# Side-chain replacements in a minibinder against NinG

The target was bacteriophage lambda NinG protein from Pasteurellaceae.

Target sequence: MLNKVRSKKCKICENEFTPRNSLQKCCSMECALIFAKQSKAEAEQKANNKRKKAFKEENKTLNALTQEAQAAVNKYIRLRDEGKTCISCGVPLVREGFGGGFDAGHYRSRGSAPHLRFYTLNIAGQCKRCNRYFGGNYQQFRLGLIERLGVEKVEAIEKDQRARHYSKEDLRRIKQIFNKKCKLLEKRKGLF

Starting binder sequence: MKKLTPKEQLQQENVDFYSSLIPFPKDNFSDEEYDELMKETAEFLKKKTGLSGYYELFKAKYS

A model of the two together, with the target as the first chain:
Amino acid sequence: MLNKVRSKKCKICENEFTPRNSLQKCCSMECALIFAKQSKAEAEQKANNKRKKAFKEENKTLNALTQEAQAAVNKYIRLRDEGKTCISCGVPLVREGFGGGFDAGHYRSRGSAPHLRFYTLNIAGQCKRCNRYFGGNYQQFRLGLIERLGVEKVEAIEKDQRARHYSKEDLRRIKQIFNKKCKLLEKRKGLF
Amino acid sequence: MKKLTPKEQLQQENVDFYSSLIPFPKDNFSDEEYDELMKETAEFLKKKTGLSGYYELFKAKYS
């Protein structure tokens, strides 16, 4: 017998029936018409939800997009620097969990050097005490950066005066870049 | 001394900025992963600016 057809549950009334072929989903024309209506309504709702999400994303402010891009960069820095020491005081940096984690500290601040806010050599893992309580601990931050990067790179960061203007499109791309970098780094660390 | 046209200056500024985000540190990513990021960013910049050639500029800077 080439056409062994097992009984199925109707998608609408859930009664068992023997389908005429493997594509039959409903026991009757009446249920098939109801199923088609429901499927169309579900497709329209999914399309409408997708349009609502696209509209919200398109209308995000420049400031909101900046904060989203910064969050992606900061997440990358926390992944990169997990298991290292605080750039300024040397305490071990541990994964976020109950009781806290560590920050992505900026050597040149976002306020004084907004053009460097996404530059990963300007940013390092820093314990919350140094970042929040000691005003960034910038003298020790510099020494830690010199140890990791060498004085030439640190001086280049200090001398960088180039203005950068971030469009909404730039900020969305920056976020995408760092989200992808985070995913790749998480894969290598086995943190799926 | 070669002077850059306004279009070439825009290209160089975008290459300098986005290359600082993509290739460093190399040890975190494979050459294929870096190449994918370069291609995606070059497509974005072509769409944003209307200028081609970004991928080649990234490759030249990376080498």

All structures and outcomes described here were predicted computationally, not measured experimentally.

## Alanine in place of Glu33 and Glu40, leucine in place of Lys48

These binder replacements were computed to be strongly unfavorable, so the starting design remained the incumbent, the best so far and the basis for the next variant. All three removed salt bridges from helix 2: Glu33 to target Arg188, Glu40 to target Arg173 and Lys180, and Lys48 to target Asp170. The variant could not be placed reliably.

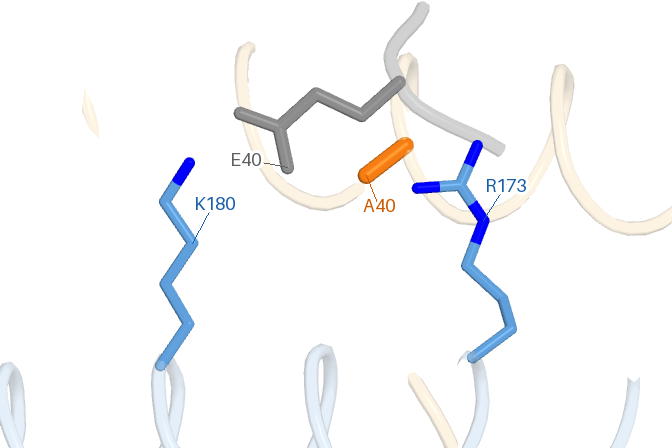
Alanine (orange) in place of Glu40 (gray), with target Arg173 and Lys180 (blue). The close-ups each come from a single predicted structure, whose polar contacts are dashed; only those that persist from model to model count as bonds in the text.

## Aspartate in place of Phe24

This replacement was predicted to improve binding and was carried forward. Phenylanine in the binder's loop had only grazed the target, whereas aspartate hydrogen-bonded to target Tyr76 and Thr120 and formed a salt bridge with Arg80. A small carboxylate apparently suited this polar, basic patch.

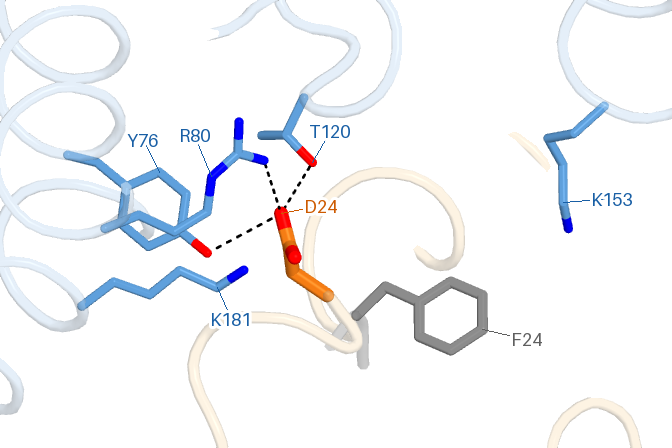
Aspartate in place of Phe24, with target Tyr76, Arg80 and Thr120.

## Threonine in place of Asp24

Threonine was computed to be unfavorable. Neutral and branched, it kept neither aspartate's hydrogen bonds nor its salt bridge to target Arg80, suggesting that polarity alone was insufficient.

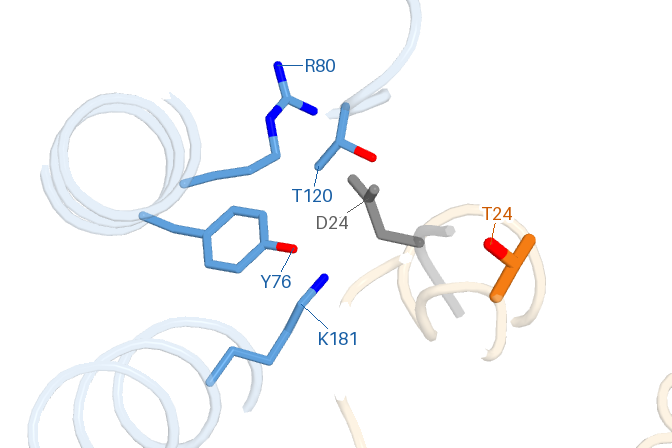
Threonine in place of Asp24, with target Tyr76, Arg80 and Thr120.

## Leucine in place of Tyr18, histidine in place of Asp24, glutamine in place of Asn28

The combination was predicted to impair binding severely. In the incumbent, Tyr18 on helix 1 hydrogen-bonded to target Asp170, while loop residues Asp24 and Asn28 engaged target Arg80 and Arg188, respectively. No dependable pose emerged, and the individual effects could not be separated.

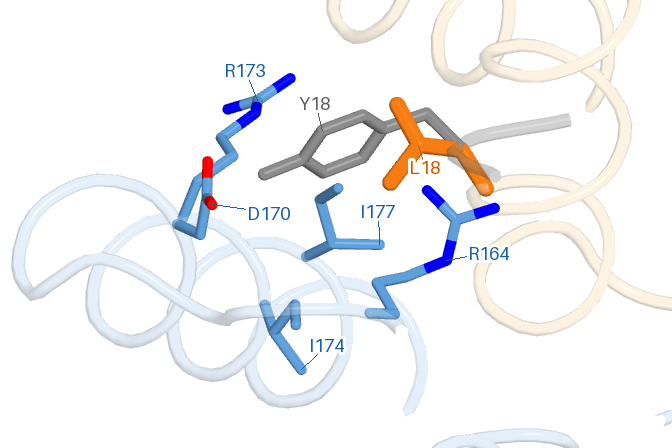
Leucine in place of Tyr18, with target Asp170, Arg173 and Ile177.

## Alanine in place of Phe17, glutamate in place of Asp24, methionine in place of Phe44

This variant was computed to be highly unfavorable. Phe17 on helix 1 had rested against target Arg164, Tyr166 and Ile174; alanine made only glancing contacts. Glu24 kept the bridge to target Arg80 without aspartate's hydrogen bonds, and Met44 on helix 2 shifted from target Glu169 toward Asp170 and Ile174. Any of these could have contributed.

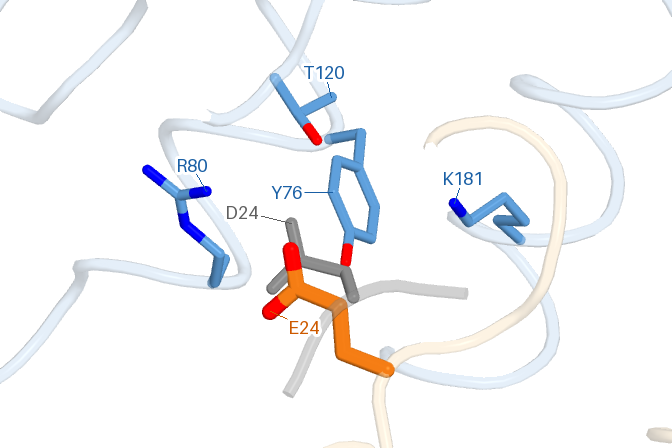
Glutamate in place of Asp24, with target Tyr76, Arg80 and Thr120.

## Phenylalanine in place of Tyr18, leucine in place of Phe29, asparagine in place of Lys48

Together these were predicted to improve binding, and the variant became the incumbent. Phe18 gave up the hydrogen bond to target Asp170 but lay against that residue, Arg173 and Ile177. In the loop, Leu29 preserved contact with target Lys181, Leu184 and Leu185. Asn48 lost the bridge to target Asp170 and merely brushed Glu169. Neither polar link to target Asp170 therefore seemed essential.

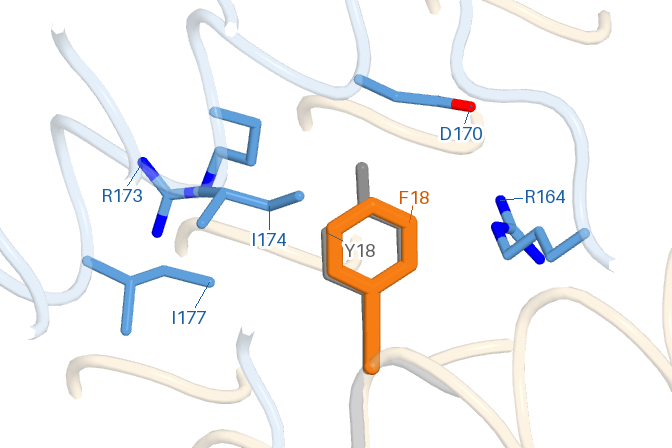
Phenylalanine in place of Tyr18, with target Asp170, Arg173 and Ile177.

## Leucine in place of Asn14, aspartate in place of Pro25, asparagine in place of Thr41

A large impairment of binding was predicted. On helix 1, Leu14 lost asparagine's hydrogen bond to target Arg164. Loop position 25 traded contact with target Leu121 for bonds to Tyr76 and Lys181, while binder Asp24 lost its own bond to that tyrosine. Asn41 on helix 2, like threonine, hydrogen-bonded to target Arg173.

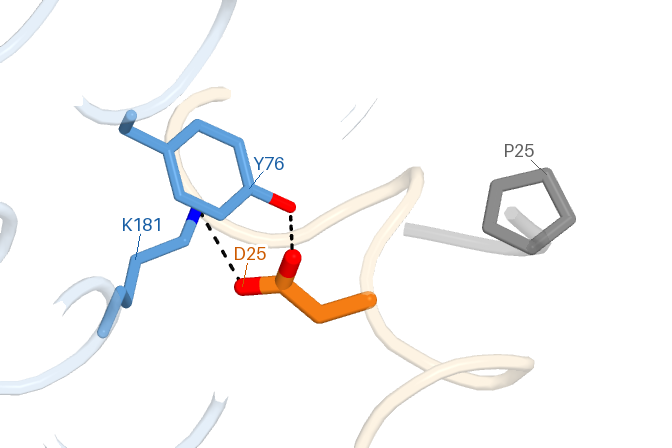
Aspartate in place of Pro25, with target Tyr76 and Lys181 and the old binder overlaid on the new pose.

## Lysine in place of Asn48

Restoring lysine was computed to be unfavorable. Its salt bridge to target Asp170 returned, while binder Pro25 lost contact with target Leu121. Asparagine was thus preferred here, although the local contacts did not show why.

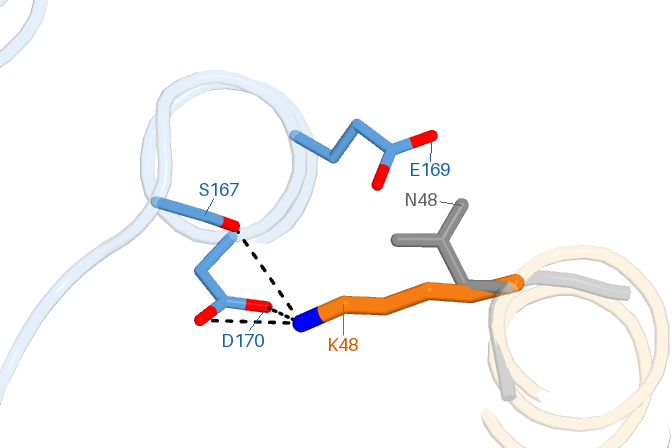
Lysine in place of Asn48, with target Ser167, Glu169 and Asp170.

## Leucine in place of Asn14, alanine in place of Phe18, tyrosine in place of Asp24

These replacements were predicted to impair binding greatly. They removed the amide bonded to target Arg164, the ring against target Arg173 and Ile177, and the charge paired with target Arg80. The resulting pose was too uncertain to interpret.

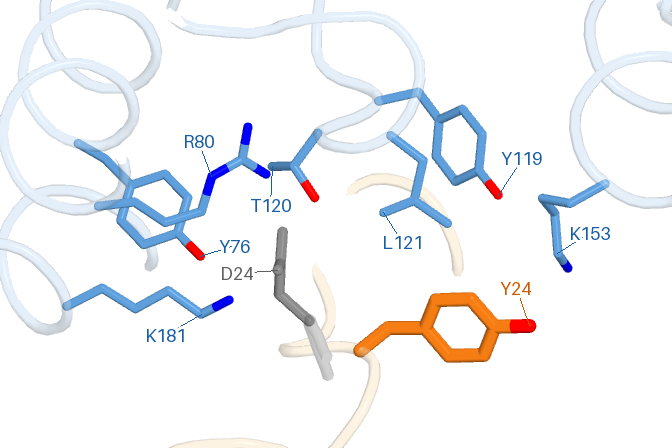
Tyrosine in place of Asp24, overlaid on the earlier pose, with target Tyr76, Arg80 and Thr120.

## Asparagine in place of Thr41

Alone, this replacement was computed to be strongly unfavorable. The hydrogen bond to target Arg173 survived, but binder Phe18, Pro25 and Lys26 lost interactions with target Asp170, Leu121 and Lys84, respectively. Threonine's branched shape may have helped seat the binder.

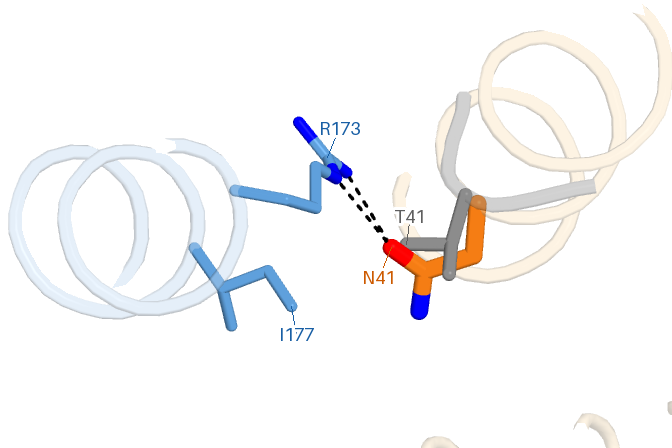
Asparagine in place of Thr41, with target Arg173 and Ile177.

## Phenylalanine in place of Leu29, arginine in place of Glu40, threonine in place of Asn48

Predicted binding was greatly impaired. Phe29 kept leucine's contacts and added target Arg188, and Thr48 stayed marginal. Arg40 forfeited the salt bridges to target Arg173 and Lys180, making charge repulsion a plausible cause, though one never tested alone.

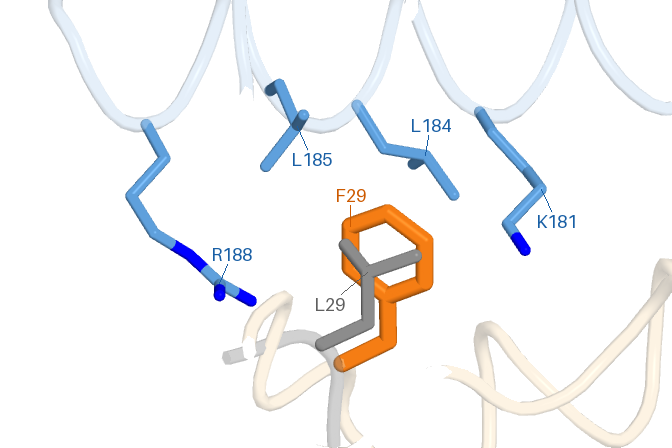
Phenylalanine in place of Leu29, with target Lys181, Leu184, Leu185 and Arg188.

## Leucine in place of Pro23, aspartate in place of Pro25, glycine in place of Asn28

This set was computed to be favorable and gave the new incumbent. Asp25 stayed against target Leu121, hydrogen-bonded to Tyr76 and Thr120, and paired with Arg80. It thereby took over the role of binder Asp24, which turned to target Tyr119. Leu23, at the end of helix 1, made no persistent contact, and Gly28 lost the backbone bond to target Arg188. Removing two prolines and adding glycine may have let the loop settle differently.

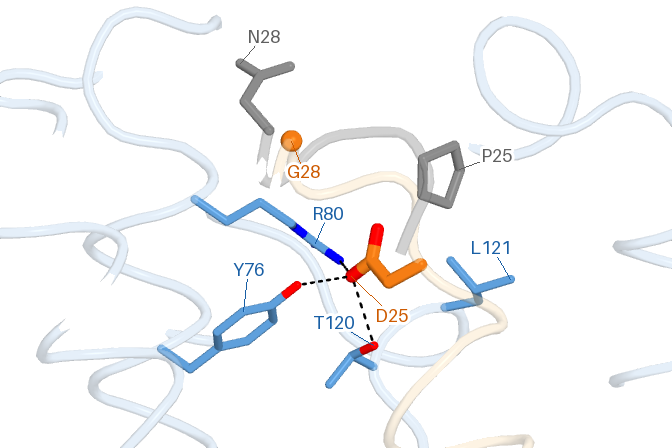
Aspartate in place of Pro25 and glycine in place of Asn28, with target Tyr76, Arg80 and Thr120 and the old binder overlaid on the new pose.

## Tryptophan in place of Phe17

Tryptophan was predicted to impair binding severely. It reached target Leu116 and hydrogen-bonded to Tyr166 but left Ile174, while binder Ser20 and Leu21 lost contact with target Tyr119 and Phe178, respectively. The larger ring probably displaced helix 1.

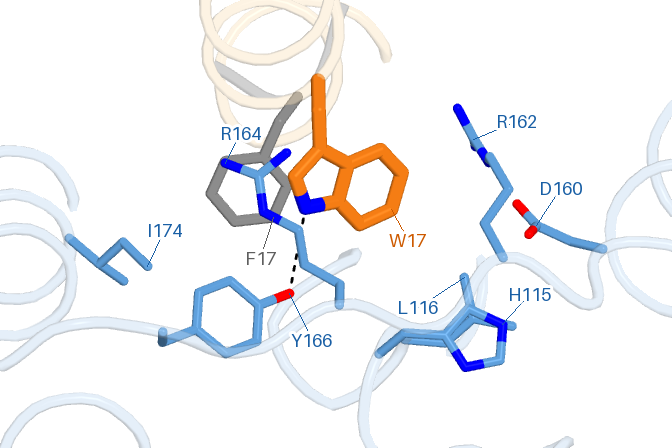
Tryptophan in place of Phe17, with target Leu116, Arg164, Tyr166 and Ile174.

## Lysine in place of Glu13, methionine in place of Asp25, phenylalanine in place of Glu33

The computed effect was highly unfavorable. Position 13 on helix 1 made little contact before or after, but the other replacements removed bridges to target Arg80 and Arg188. Perhaps for that reason the binder adopted another pose, with Met25 against target Asp170 and Arg173, and Phe33 against target Phe118, Arg164 and Tyr166.

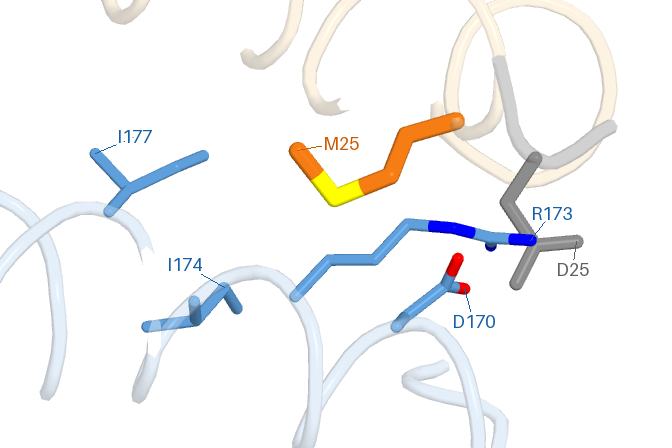
Methionine in place of Asp25, with target Asp170 and Arg173 and the old binder overlaid on the new pose.

## Tryptophan in place of Phe18, alanine in place of Ser20, methionine in place of Leu37

This variant was computed to be roughly neutral, and the incumbent was retained. Trp18 added contacts with target Asp170 and Ile174, Ala20 still met target Tyr119, and Met37 on helix 2 remained against target Lys180 and Lys181. Losses elsewhere, including binder Leu21's backbone bond to target Lys181, may have offset any gain.

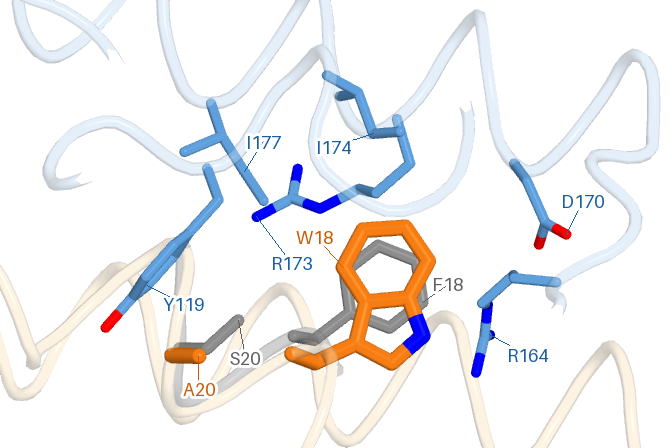
Tryptophan in place of Phe18 and alanine in place of Ser20, with target Tyr119, Asp170, Arg173 and Ile174.

## Alanine in place of Ile22

Shortening this helix 1 side chain was predicted to impair binding greatly. Alanine kept both the contact with target Ile177 and the backbone bond to Lys181, so local contacts did not explain the result. Binder Asp27 left target Tyr76, hinting that isoleucine helped position the loop.

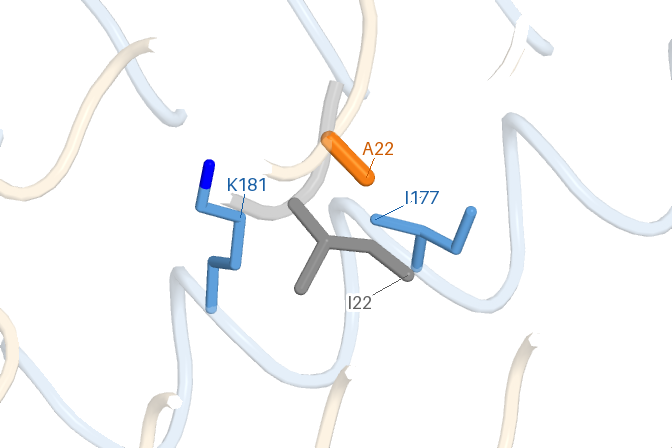
Alanine in place of Ile22, with target Ile177 and Lys181.

## Leucine in place of Phe44

Leucine was computed to be unfavorable. It touched target Arg173 but no longer Glu169; the broader aromatic ring presumably spanned both long side chains better.

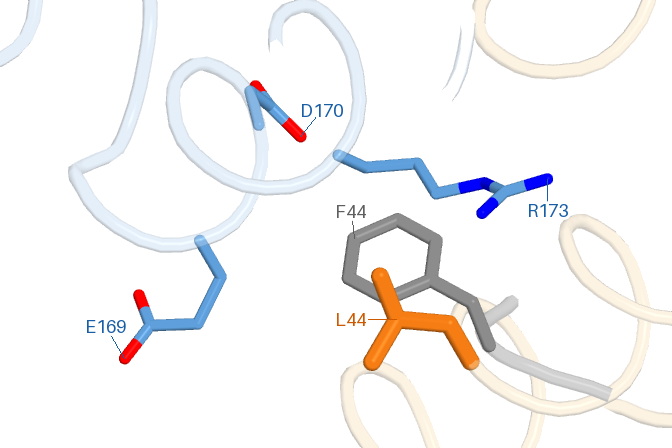
Leucine in place of Phe44, with target Glu169, Asp170 and Arg173.

## The final design and what the predictions favored

The best design carried phenylalanine in place of Tyr18, leucine in place of Pro23 and Phe29, aspartate in place of Phe24 and Pro25, glycine in place of Asn28, and asparagine in place of Lys48. It was computed to be far more favorable than the start, with a confidently modelled interface.

Final sequence: MKKLTPKEQLQQENVDFFSSLILDDKDGLSDEEYDELMKETAEFLKKNTGLSGYYELFKAKYS

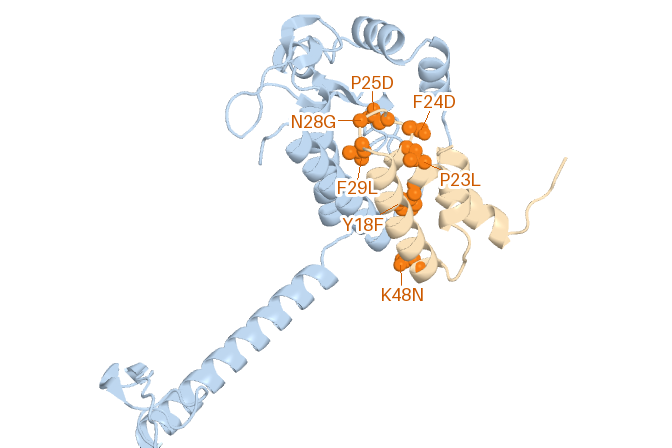
The final complex, with the target pale blue, the binder pale orange and the replaced side chains as orange spheres.

The predictions favored hydrophobic binder residues (Phe17, Phe18, Leu21, Ile22, Leu29, Leu37 and Phe44) along the target helix spanning Glu169 to Arg188, with Thr41 bonded to target Arg173. Around this core they favored acidic side chains: loop aspartates 24 and 25 toward target Tyr76, Arg80, Tyr119 and Thr120, and helix 2 glutamates 33, 36 and 40 toward target Arg173, Lys180 and Arg188.

Single replacements argued against tryptophan at binder position 17, alanine at 22, threonine at 24, asparagine at 41, leucine at 44 and lysine at 48. Combinations that removed Glu33 or Glu40 were also disfavored. An added salt bridge or hydrogen bond did not by itself ensure better predicted binding.